Student: How does a small protein hold on to a site where greasy side chains lie among charged ones and exposed backbone?

Tutor: It has to cover the nonpolar surface while finding partners for the polar groups it buries. Here the target is a DSBA oxidoreductase from Actinomycetes, possibly just one domain of it, and the binder is a 77-residue minibinder. All structures and outcomes here come from computation, with no binding measured.

Student: These are the starting sequences.

Target: MLRAHFVERRDISAAETLQGIAAAAGFAEGGRLLSEGGAEAYVREALLRGKAIGVRTSPTLVIDGEALAGAHAPEVIARFVARAVAEPRRELPAEVERLRLAEALLDKGDPLGCLTLLGELMTEYPEERTVRMLAARAHFHSAQLSRARGGLEALVAQNPDDAYARLLLGRALERQGEHEEAAPHLRIAVAMNPEYGKTG

Binder: MIKLFIFKSDDDIYFAVFYKELKTGTNIELFFFFEEPEEDKKNRFFFRLDGGVVFFFTDEDLFESFKSFIKILEKLD

Predicted starting complex, target first:
Amino acid sequence: MLRAHFVERRDISAAETLQGIAAAAGFAEGGRLLSEGGAEAYVREALLRGKAIGVRTSPTLVIDGEALAGAHAPEVIARFVARAVAEPRRELPAEVERLRLAEALLDKGDPLGCLTLLGELMTEYPEERTVRMLAARAHFHSAQLSRARGGLEALVAQNPDDAYARLLLGRALERQGEHEEAAPHLRIAVAMNPEYGKTG
Amino acid sequence: MIKLFIFKSDDDIYFAVFYKELKTGTNIELFFFFEEPEEDKKNRFFFRLDGGVVFFFTDEDLFESFKSFIKILEKLD
């Protein structure tokens, strides 16, 4: 389990003596978690955001979802920063970006992280099909089959010709042992998209 | 102004995020993972922050790159 030590510092740009210094005092505590959603919540979400965009190395610089990973010469860093700052990606609504990051986590094999980032979206946009489909996918891939089935049944009821929703529903039913109920959904999914009938 | 958030995992791994919001609203995050410094170690490079926080490095290329990241972030508005 991760623990958070919130440390708030003065502007480090004032410290001209940032290199070549012998070991100094230990960890300085700058504060505590603020009220609800304090530093621990921010750090947990920052870790998920980093994972979603592919941050695997230290250090990694992230500007508007674009990452420069690893150690680099100053001119490489400066060029990356200059480009990213000159071309800001402020056009995406925050909820759209959060949905994109949640999907990236699922694509990277972290369905629980996906559900974590989706949490507020599922509350604020419970009827949005994109949110509902991503949640159902994440439930399916985290073995929460009853929740996946329920969400997928609702999605199929609203749009019976959604081949992908039927495929996942059929697969969720199969994993629950409901082979008779799964078969019609799988047949319809394959009829609509023959690629779904190809098995390894 | 650069803000620093540090989080310690159960395995003595620290996760740090250097965060800066530009006047344009652009958010910049520098992710950095490091282990708790070991006593009597071969740490040869230090990065000290105001308030006593010290990052230790054994890799010169990583240390120089980290300094470059910080210096560049300091200059951004």
């Amino acid at each position: 389990m991760l623990r958070a030590h919130f440390v708030e510092r003065r502007d480090i740009s004032a410290a001209e003596t940032l290199q070549g210094i012998a070991a100094a005092a230990g960890f300085a505590e700058g504060g505590r978690l603020l009220s609800e959603g304090g530093a621990e919540a921010y750090v947990r979400e920052a870790l998920l955001r980093g994972k979603a965009i592919g941050v695997r190395t230290s250090p990694t610089l992230v500007i508007d979802g674009e990452a420069l990973a690893g150690a680099h010469a100053p001119e490489v860093i400066a060029r990356f920063v200059a480009r990213a700052v000159a071309e800001p990606r402020r056009e995406l609504p925050a909820e759209v970006e959060r949905l994109r990051l949640a999907e990236a986590l699922l694509d990277k094999g972290d369905p629980l992280g996906c559900l974590t980032l989706l949490g507020e979206l599922m509350t604020e946009y419970p009827e949005e099909r994109t949110v509902r489909m991503l949640a159902a996918r994440a439930h399916f891939h985290s073995a929460q089959l009853s929740r996946a089935r329920g969400g997928l049944e609702a999605l199929v009821a609203q749009n019976p010709d959604d081949a992908y929703a039927r495929l996942l529903l059929g697969r969720a039913l199969e994993r629950q042992g409901e082979h008779e109920e799964a078969a019609p959904h799988l047949r319809i999914a394959v009829a609509m998209n023959p690629e779904y009938g190809k098995t390894g | 102004m650069i803000k620093l958030f540090i989080f310690k995992s159960d395995d003595d791994i620290y996760f740090a995020v250097f965060y800066k919001e530009l006047k344009t609203g652009t958010n910049i995050e520098l992710f950095f993972f490091f282990e708790e410094p070991e006593e009597d170690k071969k740490n040869r490079f230090f990065f000290r922050l105001d308030g006593g926080v010290v990052f230790f490095f054994t890799d010169e290329d990583l240390f120089e790159s980290f300094k470059s990241f910080i210096k560049i972030l300091e200059k951004l508005d």

What holds them together at the outset?

Tutor: In the model, the binder's third strand pairs with the target strand carrying T60 and V62. The binder's helix lies against target P59, P74 and I77, while its first two strands reach the target helix bearing Y42, V43 and L47.

Student: The first trial combines F46E, in the binder's fourth strand, with I70L in its helix. What happens?

Tutor: The ranking is essentially unchanged, so the starting design remains the current lead. Neither position holds a steady contact with the target before or after. The binder shifts, its I28 reaching target L61 as its F31 leaves target G50.

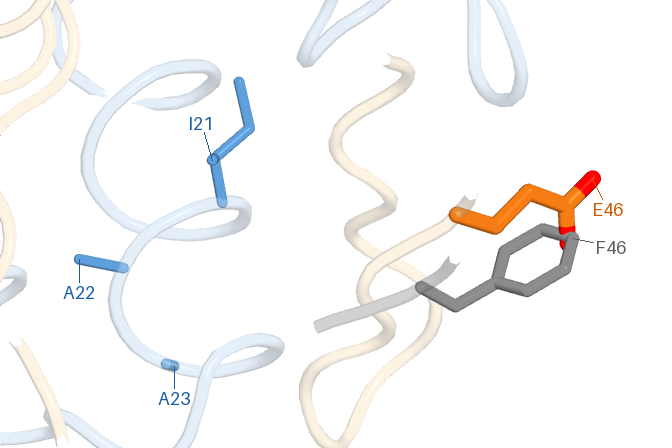
Binder F46E near target I21, A22 and A23, with the old side chain gray, the new one orange and target residues blue. Dashes in these pictures mark polar contacts in a single prediction; some don't hold up in repeat predictions, and the text doesn't count them.

Student: What about F55L, in the fifth strand?

Tutor: Predicted binding stays about level, and the substitution is not kept. Neither the ring nor the smaller leucine engages the target, which may explain the tolerance.

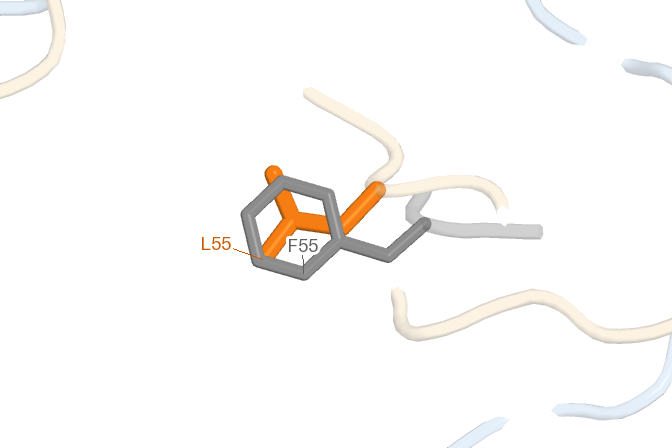
Binder F55L, with no target residue near enough to draw.

Student: And I72A, in the helix?

Tutor: The modelled interaction gets weaker. Isoleucine nestles against target I77, A78 and V81, whereas alanine only grazes I77. A lone methyl group is probably too short to cover this hydrophobic patch, so isoleucine stays.

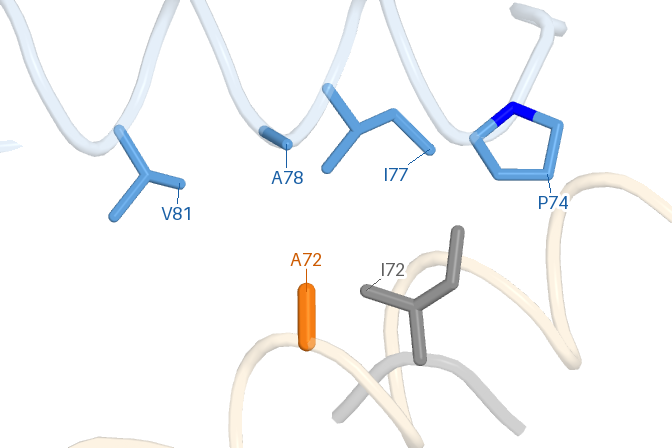
Binder I72A with target P74, I77, A78 and V81.

Student: What does E29K do in the third strand?

Tutor: It is predicted to impair binding severely. Glutamate forms a salt bridge with target R49 and a hydrogen bond to target Y42, while its backbone pairs with target V62. With lysine, the model cannot place the binder reliably, so there are no new contacts to read. A positive charge facing arginine, where an attraction used to be, is the likely cause.

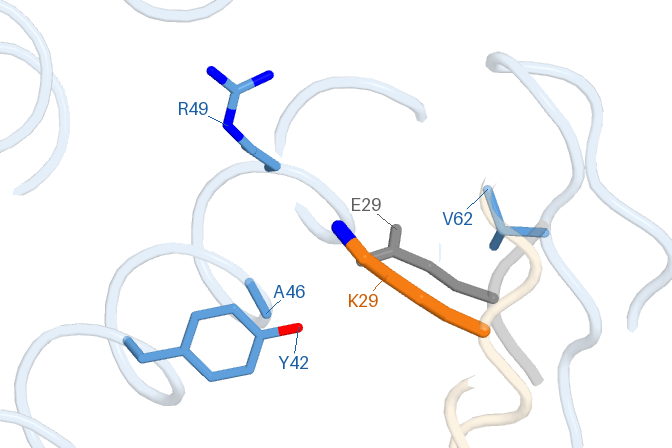
Binder E29K with target Y42, A46, R49 and V62.

Student: Suppose the loop substitution R44V comes together with F46E.

Tutor: The pair ranks higher and becomes the current lead. The binder repositions, but neither site touches the target steadily in either version, so contacts do not explain the gain. F46E has appeared with a different companion, but neither substitution is tried alone, and the credit stays with the pair.

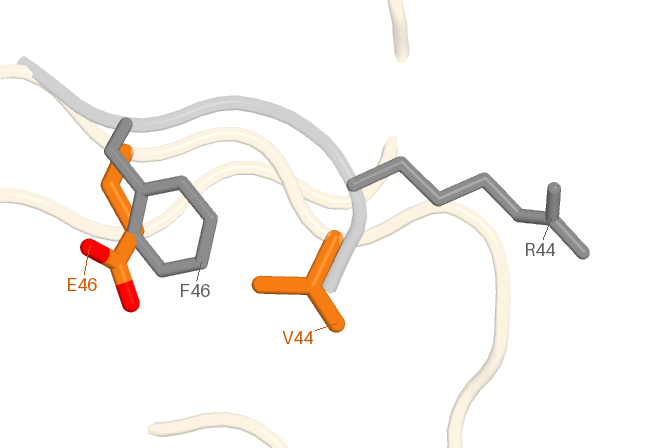
Binder R44V and F46E, with the old binder laid onto the new pose and no target residue close enough to show.

Student: How does E36V, also in a loop, compare with that design?

Tutor: The predicted effect is negative, and glutamate is retained. The pose moves, yet neither residue has a lasting target contact, leaving the reason unclear.

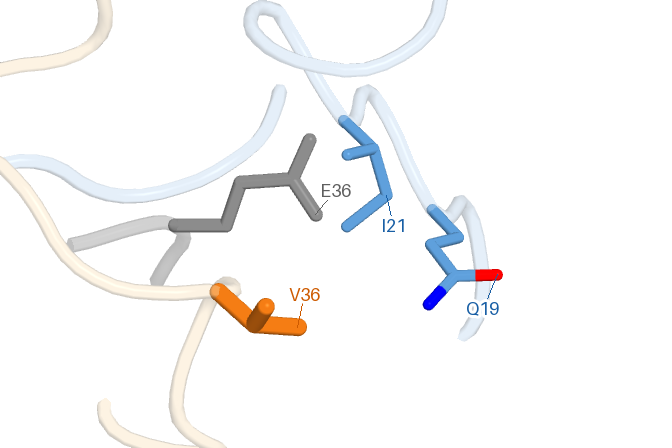
Binder E36V near target Q19 and I21, with the old binder overlaid on the new pose.

Student: What comes of F5A, in the first strand?

Tutor: It ranks about the same, leaving the current lead in place. Phenylalanine rests on target A39, Y42 and V43, and alanine merely brushes V43. As the binder shifts, however, its N27 forms a backbone hydrogen bond with target D64 and its L73 meets target L61. These gains may offset the missing ring.

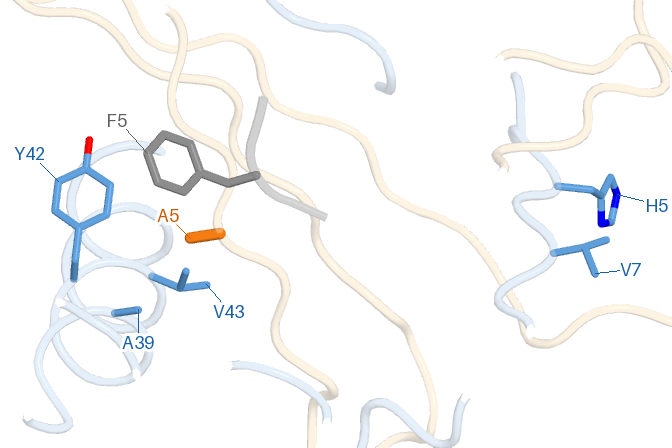
Binder F5A with target H5, V7, A39, Y42 and V43.

Student: And F5Y at the same position?

Tutor: Tyrosine is predicted to diminish binding and is dropped. It keeps phenylalanine's three partners and adds target G30 and L33, while binder F34 and P37 reach target A4 and H5 in a shifted pose. More contact evidently need not help. Since alanine is tolerated, one possible cost is placing a hydroxyl among largely nonpolar neighbours.

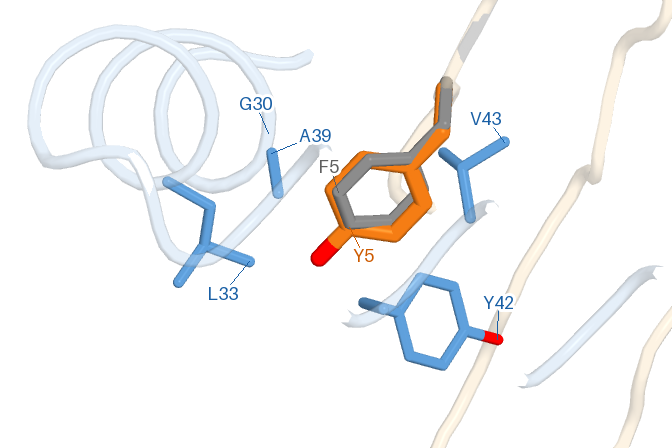
Binder F5Y with target G30, L33, A39, Y42 and V43, the old binder superimposed on the new pose.

Student: What about its neighbour, with L4M?

Tutor: That design ranks lower, so leucine remains. Neither side chain has a steady target partner, and although the shifted binder brings its L73 onto target L61, the contacts offer no reason for the decline.

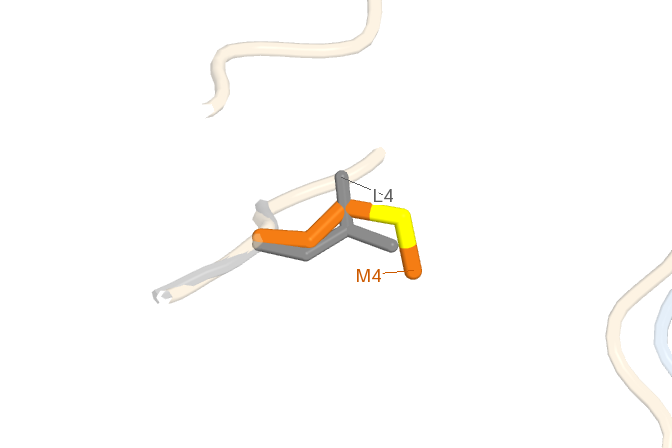
Binder L4M, with the old binder laid onto the new pose and no target residue within drawing range.

Student: Further along that strand, what does K8I do?

Tutor: The modelled interaction hardly changes, and the current lead stands. Lysine has no stable contact, and isoleucine only skims target G20, I21 and A22. Binder F56 gains packing against target H5 while binder F33 loses it against target S58, perhaps an even trade.

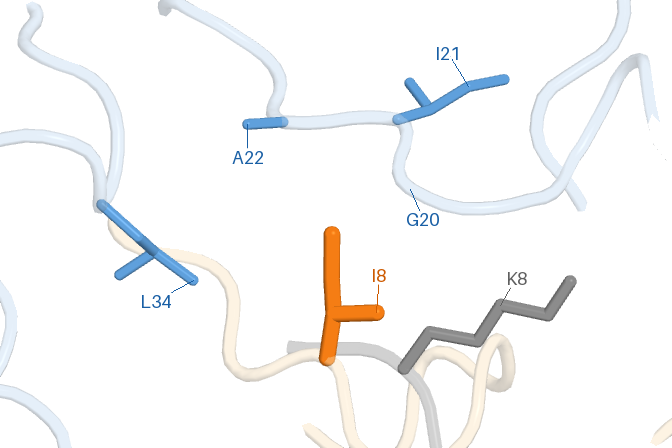
Binder K8I with target G20, I21, A22 and L34, the old binder overlaid on the new pose.

Student: How do F7Y and F18M, in the first and second strands, fare together?

Tutor: They are predicted to impair binding, and neither is kept. At position 7, tyrosine preserves the contact with target V43 and adds target E40. At position 18, methionine gives up the ring's contact with target L2. The lost packing or the new hydroxyl could be responsible, and this trial cannot separate them.

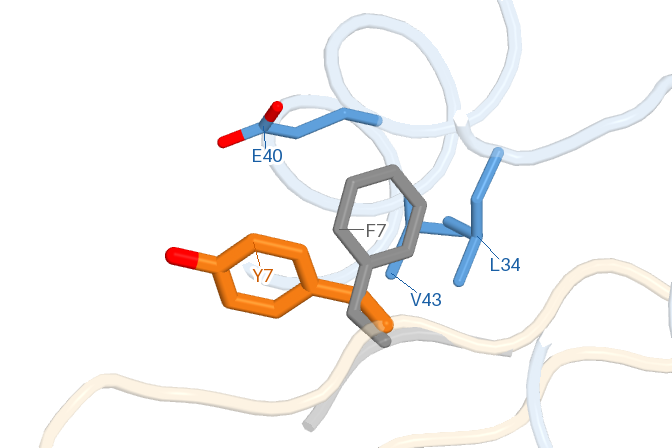
Binder F7Y with target L34, E40 and V43, the old binder superimposed on the new pose.

Student: What about I6L in the first strand with F33Y in the third?

Tutor: The modelled interaction gets much weaker, so both are discarded. Isoleucine 6 just grazes target F6, while leucine settles against target A22 in a shifted pose. Tyrosine 33 keeps the packing and backbone hydrogen bond with target S58 but loses target T57. Its hydroxyl may fit poorly there, though the leucine could equally be at fault.

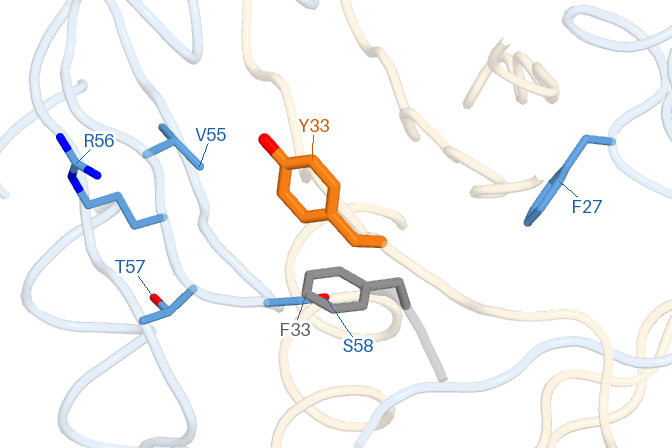
Binder F33Y with target F27, V55, R56, T57 and S58.

Student: And I6S on its own?

Tutor: Serine is predicted to boost binding, and this design becomes the current lead. In place of isoleucine's faint touch on target F6, it lightly brushes target L34, A39 and V43. Elsewhere, binder M1, I2 and F7 gain contacts with target G26, F27 and R44 respectively, while binder F5 leaves target V43. I infer that the smaller side chain lets the strand settle differently, with its neighbours supplying the benefit.

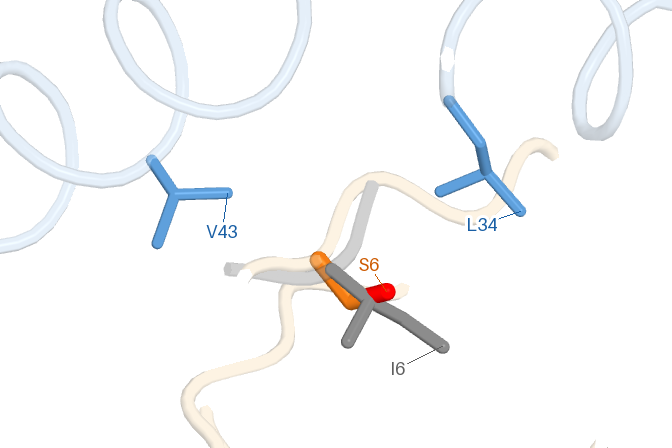
Binder I6S with target L34 and V43, the old binder laid onto the new pose.

Student: What does F47W do in the fourth strand?

Tutor: The predicted effect is positive, and tryptophan joins the current lead. Phenylalanine lies against target A4, F6 and F27. Tryptophan keeps A4 and F27 and exchanges F6 for target L2, while binder M1 gains target A25. The broader indole ring plausibly covers this nonpolar patch better.

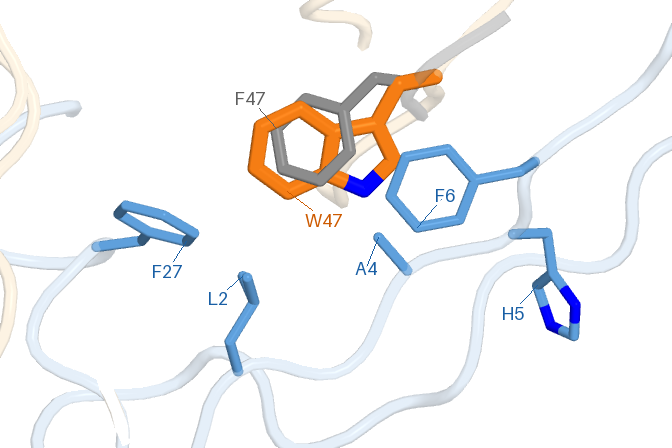
Binder F47W with target L2, A4, H5, F6 and F27.

Student: And L30M in the third strand, combined with R48E in the fourth?

Tutor: That combination ranks far lower and is not adopted. Methionine keeps leucine's contact with target L61 and adds target P59, while glutamate loses arginine's slight touch on target A4 and H5. The pose shifts, pulling binder M1, W47 and F69 away from target A25, F27 and L68 respectively. Those losses may explain the drop, but neither substitution can be singled out.

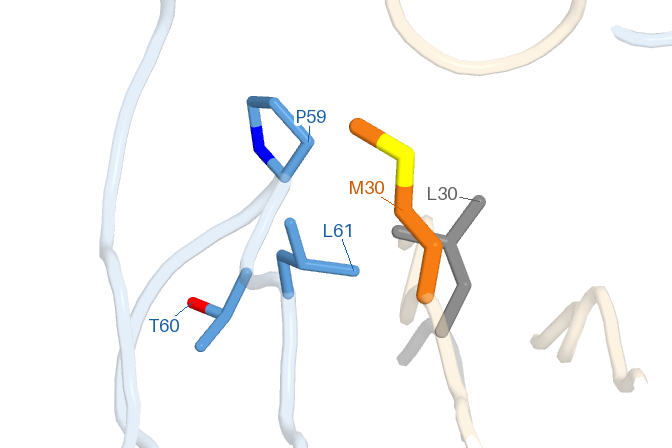
Binder L30M with target P59, T60 and L61.

Student: Which design comes out best overall?

Tutor: The one carrying I6S, R44V, F46E and F47W. It ranks far above the start, and its interface is predicted with confidence.

Final binder: MIKLFSFKSDDDIYFAVFYKELKTGTNIELFFFFEEPEEDKKNVFEWRLDGGVVFFFTDEDLFESFKSFIKILEKLD

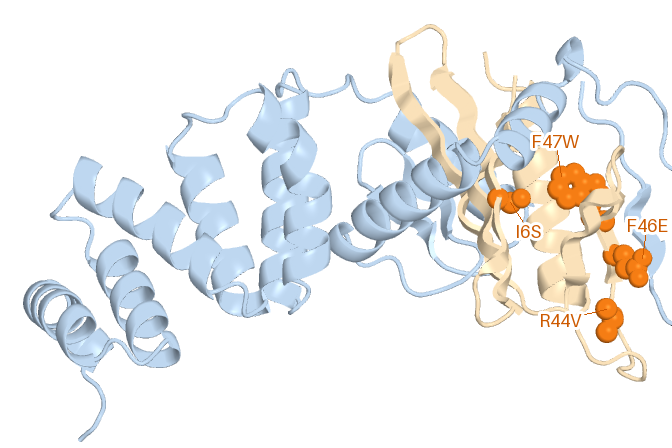
The whole final complex, with the target pale blue, the binder pale orange and side chains that differ from the start as orange spheres.

Student: So what does this target want from a binder?

Tutor: The predictions favor a strand that pairs with target T60 and V62 and presents glutamate at binder position 29 to target R49 and Y42. Hydrophobic side chains surround it in the best design: binder L30 on target L61, F31 on target A46, L47 and V62, and F33 on target L47, T57 and S58. On the binder's helix, F69 covers target P59, L61, L68 and I77, and position 72 prefers isoleucine's bulk against target I77, A78 and V81. The model also favors tryptophan at binder position 47, over target L2, A4 and F27, and a small serine at binder position 6.

The predictions argue against a positive charge at binder position 29, alanine at 72 and tyrosine at 5, even though that tyrosine touches more of the target. They also disfavor valine at 36 and methionine at 4, so a position without steady target contacts is not automatically free to change.